Q: The target is Ribonuclease G from Enterobacteriaceae, possibly just one domain of it: METVCYEIMREIVRVHHAYDSDRFLVYASPAVAEALKGEESHALAEVEIFVGKQVKVQVEPLYNQEQFDVVMM

The starting binder is a nanobody, numbered sequentially along its chain: QVQLQESGGGLVQAGGSLRLSCTVSGRLPSNFLMGWFRQAAGKGREFVAAMIWRSGAGYHTDSVKGRFTISKDSAKNTMYLQMNSLKPEDTAVYYCAHKAGRAYNLSEEGFDNWGQGTQVTVSS

Modelled complex:
Amino acid sequence: METVCYEIMREIVRVHHAYDSDRFLVYASPAVAEALKGEESHALAEVEIFVGKQVKVQVEPLYNQEQFDVVMM
Amino acid sequence: QVQLQESGGGLVQAGGSLRLSCTVSGRLPSNFLMGWFRQAAGKGREFVAAMIWRSGAGYHTDSVKGRFTISKDSAKNTMYLQMNSLKPEDTAVYYCAHKAGRAYNLSEEGFDNWGQGTQVTVSS
Repeated sequence: METVCYEIMREIVRVHHAYDSDRFLVYASPAVAEALKGEESHALAEVEIFVGKQVKVQVEPLYNQEQFDVVMM
Repeated sequence: QVQLQESGGGLVQAGGSLRLSCTVSGRLPSNFLMGWFRQAAGKGREFVAAMIWRSGAGYHTDSVKGRFTISKDSAKNTMYLQMNSLKPEDTAVYYCAHKAGRAYNLSEEGFDNWGQGTQVTVSS
């Protein structure tokens, strides 16, 4: 779970220069989404500061804990 | 490596309906983004709709919301665009597009693979 949160944040950092976008939308399992909003919220906030864009986290109920999507809006 | 084939275009009167299809073949990853773009004569390609394949999460540009619906048939590896209440302004070549991976952008640059396009003409 913690490892997937780091993968998501790493992916955001990796791609933030690739396209002209206003924000990120992350789809993740209920457990990963809760962790990103809770115990990993400080790390996620630091990512938002680094990339200069907000990250919205959306629950995808049918995803397993290793599945996620990052959408650049 | 991934091949896309559009079909279902044609001539239709304003207010009518068409359903476009895009069949996806080749070496398919476990998840991908599919999209519909359109290009009117003399204009650039513009985003119409997209869908994350695994979840079915869909996105539509504002001008087509309520009129166009993106959907899929996973058994046939086919994406659809149901176009209702068509207007002459919807006249364009419609393209399906594909992006593998886990990070997606909905602009033209965000897609790696494109179909050949299908013409939709809406007469007044």

A: All structures and binding outcomes here come from computational prediction, not measurement.

Q: How do the binder mutations Tyr59Asp + Arg102Asp + Leu106Met affect the favourability of binding?

A: It is predicted to drop sharply, and no reliable pose emerges. Tyr59 in CDR2 originally hydrogen-bonds to the target's Tyr27 and lies against Met73. In CDR3, Arg102 forms a salt bridge with target Glu7, and Leu106 rests on target Val71. Aspartate could be repelled by Glu7 or suit the greasy Met73 poorly, but these effects cannot be separated.

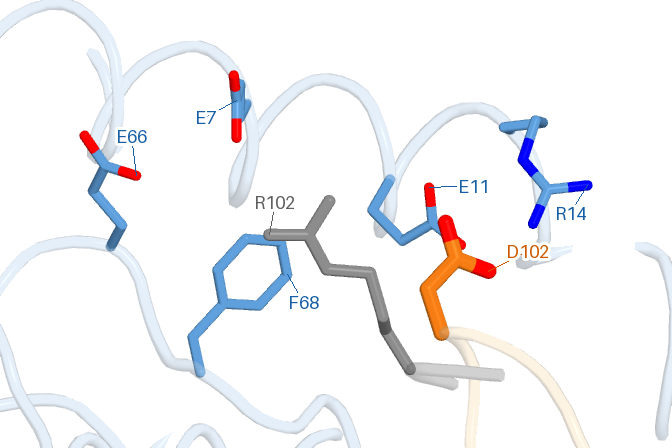
Arg102Asp, laid onto the earlier pose near target Glu7, Glu11 and Phe68, with the old side chain gray, the new one orange and target residues blue. Throughout, dashed lines are the polar contacts of just the one model drawn; some don't hold up in repeat predictions, and the text doesn't count them.

Q: If we make Tyr104Asn + Asn105Pro, do we lose affinity?

A: Yes, predicted affinity falls steeply, leaving the binding mode uncertain. In the starting CDR3, Tyr104 pairs its backbone with Val70 and Met72 of a target strand, while Asn105 touches target Tyr19 and Met72. Proline restricts the backbone and might disturb that pairing, though losing the ring could matter too.

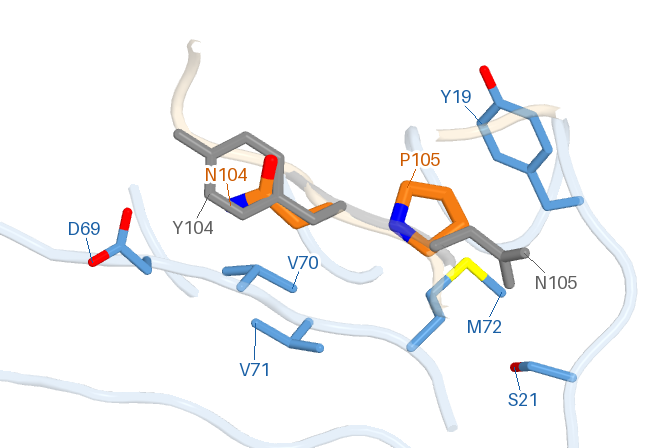
Tyr104Asn + Asn105Pro beside target Tyr19 and the Asp69 to Met72 strand.

Q: Does Arg54Leu + Tyr59Val + Tyr104Phe make a better or a worse binder?

A: A worse one, by prediction, with no dependable pose. The mutations remove the CDR2 arginine lying against target Tyr63 and Gln67, the ring that meets target Tyr27, and the hydroxyl at 104. All three make the binder less polar, but none can be singled out.

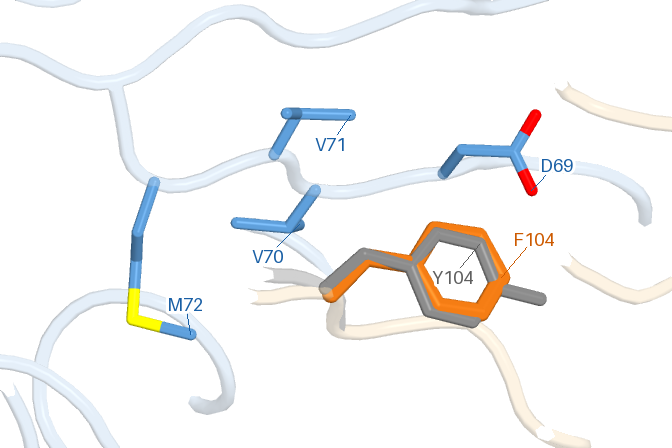
Tyr104Phe with target Asp69, Val70, Val71 and Met72.

Q: Does Tyr104Asn + Glu109Asp + Gly110Asn improve complementarity with the target?

A: No, modelled binding is far worse, and the binder cannot be placed reliably. In the starting CDR3, Glu109 leans on the target's Tyr19 loop and Gly110 only grazes it. Tyr104Asn is common to both this loss and the one with proline, which makes it a suspect.

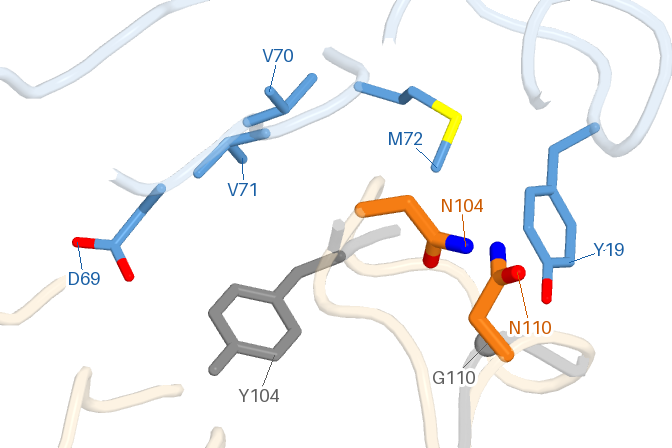
Tyr104Asn and Gly110Asn, laid onto the earlier pose near target Tyr19 and Asp69 to Met72.

Q: How does Tyr104Asn alone affect the favourability of binding?

A: It goes far down in the prediction, again without a trustworthy pose, so this mutation is damaging by itself. Tyrosine sits against target Asp69, and the smaller, ringless asparagine may give the backbone pairing too little support.

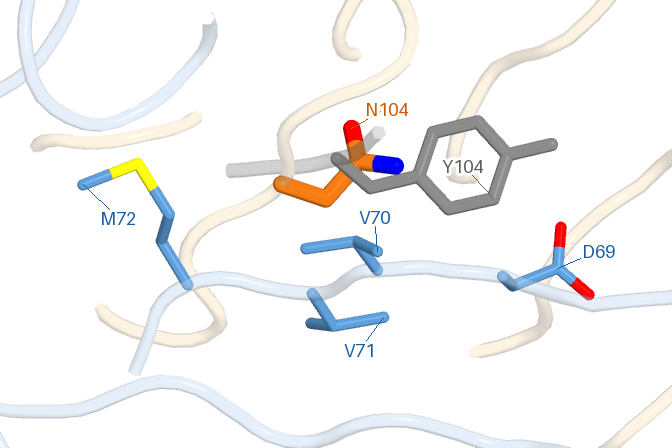
Tyr104Asn beside the target strand from Asp69 to Met72.

Q: Do we lose affinity with Ile52Val + Tyr104Arg?

A: Yes, a large loss is predicted, with the pose unresolved. Valine shortens a CDR2 side chain that contacts target Tyr27 and Asp69. Arginine might seem a natural partner for Asp69, but its charge does not rescue this combination.

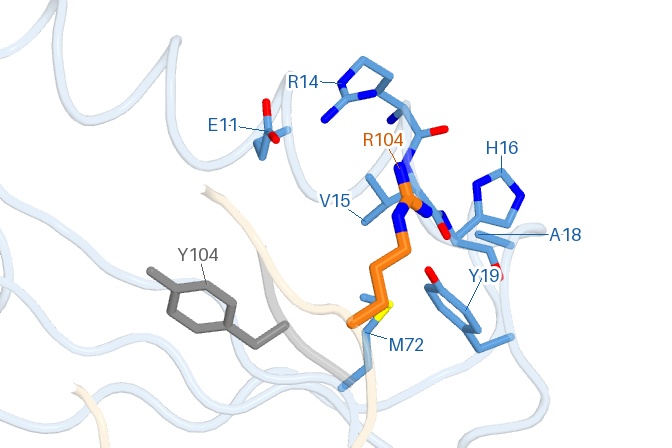
Tyr104Arg, laid onto the earlier pose near target Arg14, Val15, Tyr19 and Met72.

Q: Is the binder better or worse with Ile52Ala + Arg102Asp + Tyr104Met?

A: Much worse, as computed, and no convincing complex forms. Alanine removes most of the side chain at 52, aspartate reverses the charge facing target Glu7, and flexible methionine replaces the ring beside target Asp69. Any of them could contribute.

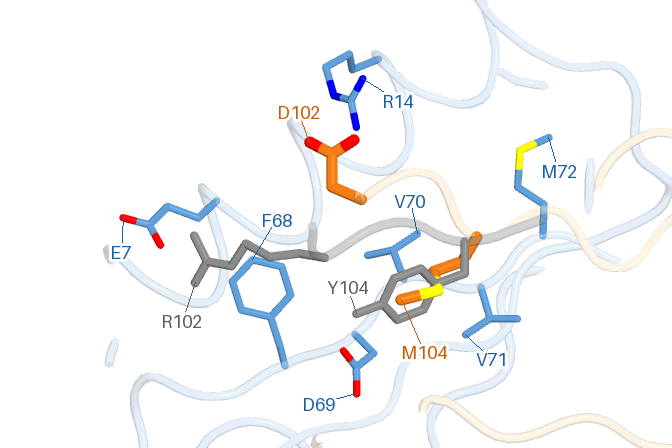
Tyr104Met and Arg102Asp with target Glu7, Arg14 and Phe68 to Met72.

Q: Does Tyr104His improve the fit at the interface?

A: Yes, predicted binding improves greatly, making this the best design so far. Histidine keeps the backbone bonds to target Val70 and Met72 and the contact with Asp69, while adding a hydrogen bond to Asp69 and packing against Val71. A compact ring that can donate a hydrogen bond seems to suit this site. The gain comes despite binder Ala57 and Ala103 losing touch with target Tyr27 and Val15, respectively.

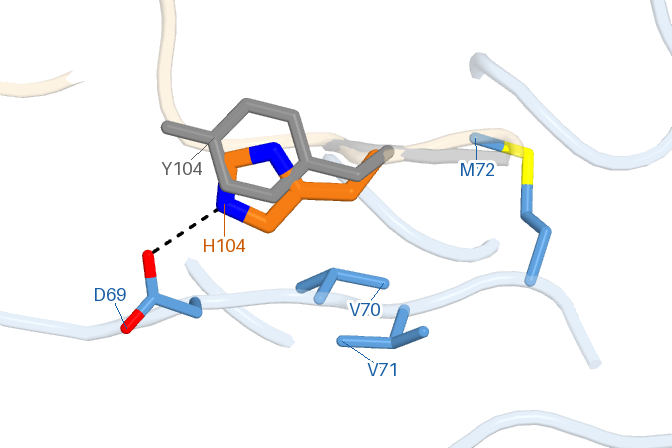
Tyr104His with target Asp69, Val70, Val71 and Met72.

Q: What does adding Tyr59Phe + Ala103Ser + Ser107Arg do to the favourability of binding?

A: It is predicted to rise, and all three mutations are carried forward. Phe59 gives up the hydrogen bond to target Tyr27 but extends its packing from Met73 to Leu25, Tyr27 and Val71, a largely hydrophobic strand surface. In CDR3, Ser103 adds a hydrogen bond to Glu11 on the target's helix, which alanine only touches. Arg107 reaches the backbone of target Asp20, where serine has no lasting contact. Binder Ala57 also regains Tyr27. The credit belongs to the group.

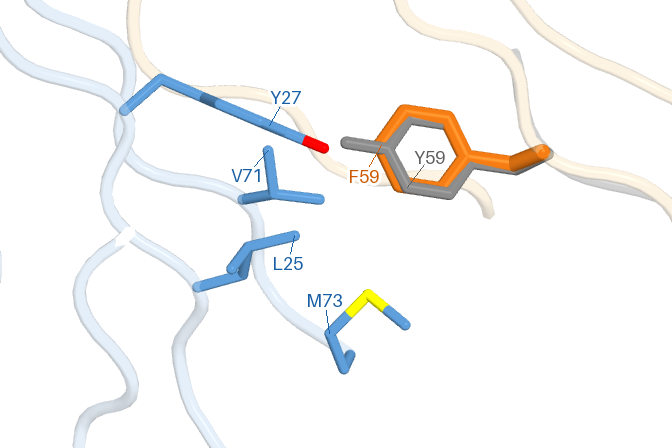
Tyr59Phe among target Leu25, Tyr27, Val71 and Met73.

Q: If we then make Glu109Thr, do we lose affinity?

A: No, predicted affinity is about the same, and the best design so far keeps Glu109. The shorter threonine loses steady contact with target Tyr19, suggesting that this contact contributes little.

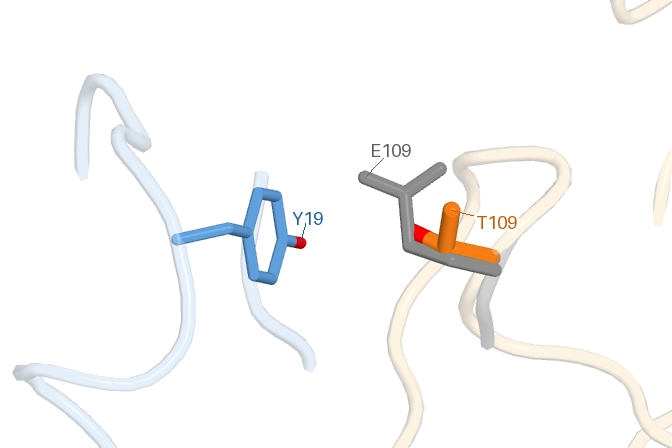
Glu109Thr near target Tyr19.

Q: Does the reversion His104Tyr give a better or a worse binder?

A: A worse one, according to the prediction, so histidine stays. Tyrosine preserves the backbone pairing but loses the hydrogen bond to target Asp69 and the packing on Val71. Binder Asn31 in CDR1 also loses its hydrogen bond to Asp69, so histidine may help organise the contacts around that carboxylate.

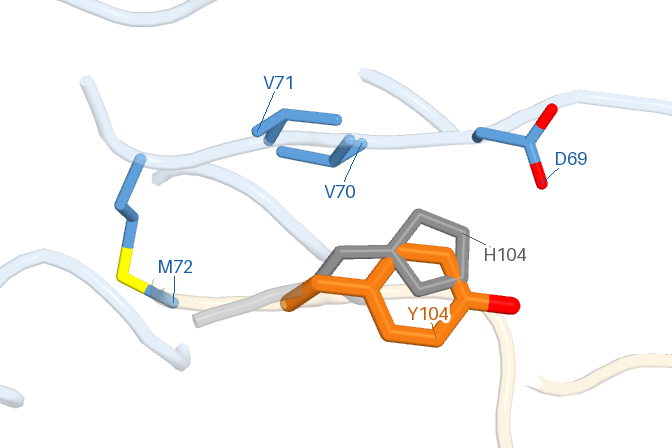
His104Tyr beside target Asp69 to Met72.

Q: Does His104Phe + Glu109Trp improve complementarity?

A: No, computed binding worsens. Phenylalanine keeps the backbone pairing, but its ring cannot hydrogen-bond to target Asp69 and no longer meets Val71. Trp109 leaves target Tyr19 and just brushes Asp20. The resemblance to the tyrosine result points toward position 104, although tryptophan may share the blame.

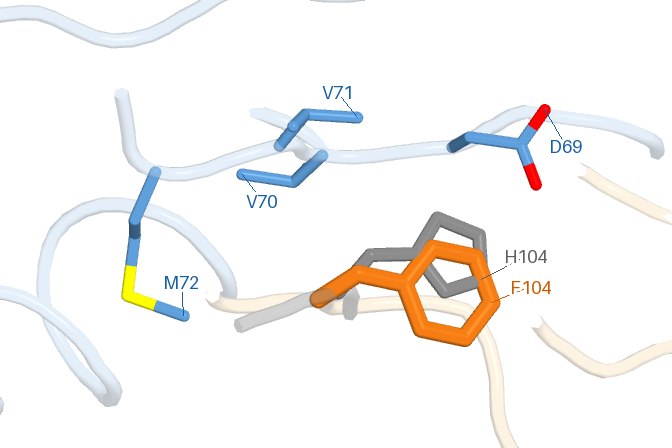
His104Phe with target Asp69, Val70, Val71 and Met72.

Q: How is the favourability of binding affected by Pro29Ser + Arg102Met?

A: It goes up in the prediction, and this becomes the best design so far. Position 29 in CDR1 has no steady target contact either way. Met102 loses the salt bridge to target Glu7 while keeping the packing on Phe68 and the backbone bond to Val70, so that bridge appears dispensable. Methionine may suit the aromatic neighbour, or serine may relax CDR1, but no new contact explains the gain.

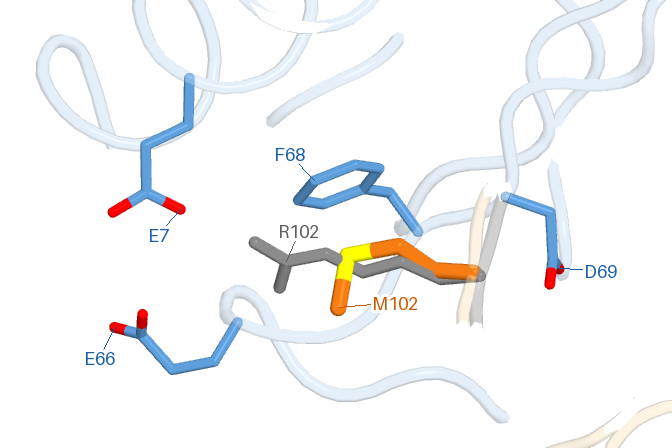
Arg102Met near target Glu7, Glu66, Phe68 and Asp69.

Q: Does Ala57Val cost affinity?

A: No, affinity is predicted to hold roughly level, and alanine is retained. Both side chains at this CDR2 position rest on target Tyr27, and the extra bulk finds no new partner.

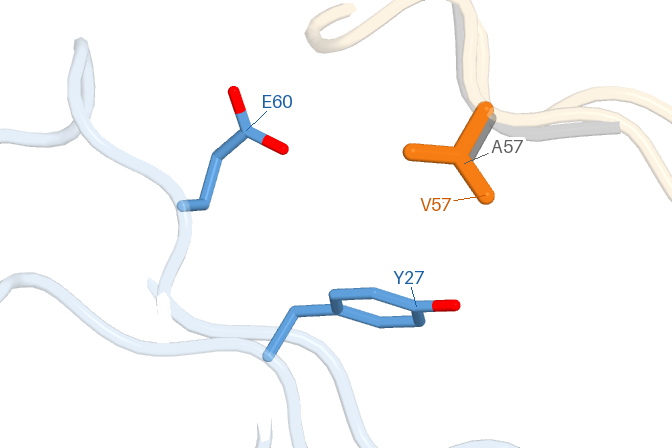
Ala57Val beside target Tyr27 and Glu60.

Q: Is the binder better or worse with Phe59Tyr?

A: Neither; it is modelled as comparable, so Phe59 stays. Tyrosine restores the hydrogen bond to target Tyr27 and keeps Met73, but loses Leu25 and Val71. Binder Ala57 and Leu106 also come away from Tyr27 and Val71, respectively. Polar bonding and hydrophobic packing seem to trade evenly, which cautions against crediting Phe59 alone for the earlier joint gain.

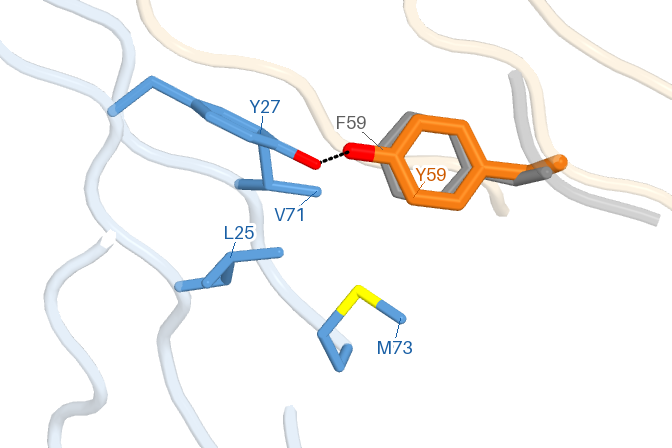
Phe59Tyr among target Leu25, Tyr27, Val71 and Met73.

Q: Does Asn105Gly improve complementarity?

A: No, predicted binding becomes far worse, with no credible pose. Glycine removes the side chain that contacts target Tyr19 and Met72, and it may loosen the backbone next to His104. Together with the proline variant, this suggests that asparagine provides both packing and a suitable loop shape.

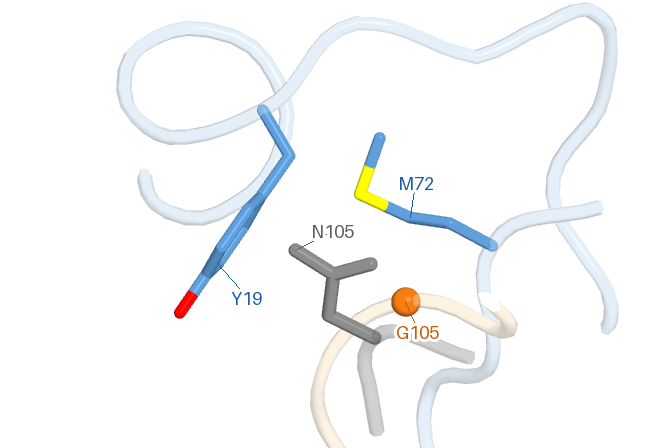
Asn105Gly near target Tyr19 and Met72.

Q: Which design is best overall?

A: The one carrying Pro29Ser + Tyr59Phe + Arg102Met + Ala103Ser + Tyr104His + Ser107Arg. It has a confidently modelled interface and is predicted to bind far better than the start. Its sequence is: QVQLQESGGGLVQAGGSLRLSCTVSGRLSSNFLMGWFRQAAGKGREFVAAMIWRSGAGFHTDSVKGRFTISKDSAKNTMYLQMNSLKPEDTAVYYCAHKAGMSHNLREEGFDNWGQGTQVTVSS

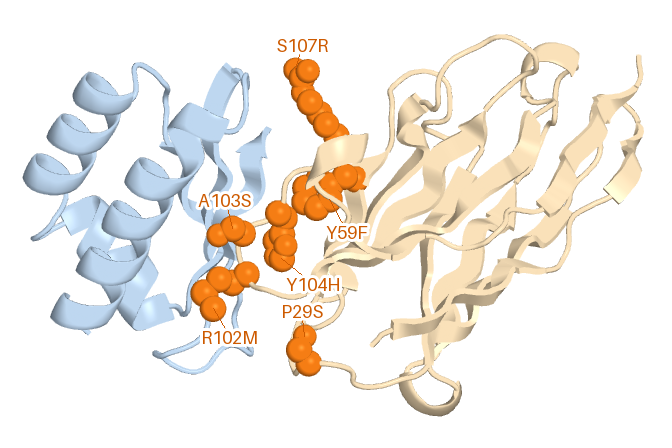
The whole final complex, with the target pale blue, the binder pale orange and side chains that differ from the start as orange spheres.

Q: What does this target want from a binder?

A: The predictions favour a CDR3 that pairs backbone to backbone with target Val70 and Met72, through binder positions 102 and 104. The clearest preference is histidine at 104, which hydrogen-bonds to target Asp69 alongside binder Asn31 and packs against Val71. Next to it, they favour keeping Asn105 against target Tyr19 and Met72.

With less certainty, since they arrive in groups, they favour methionine at 102 against target Phe68, a small hydrogen-bond donor at 103 for Glu11, and arginine at 107, which in the final design bonds to and rests on Tyr19. In CDR2, either phenylalanine or tyrosine serves at 59 over target Met73, and the best design retains Ile52 against Tyr27 and Asp69. Positions 57 and 109 tolerate the modest changes tried singly.

The predictions argue against asparagine or a return to tyrosine at 104, and against glycine at 105. Other replacements at 104, proline at 105, aspartate at 102, smaller residues at 52 and non-aromatic ones at 59 appear only in unfavourable combinations, so they warrant caution without being individually ruled out.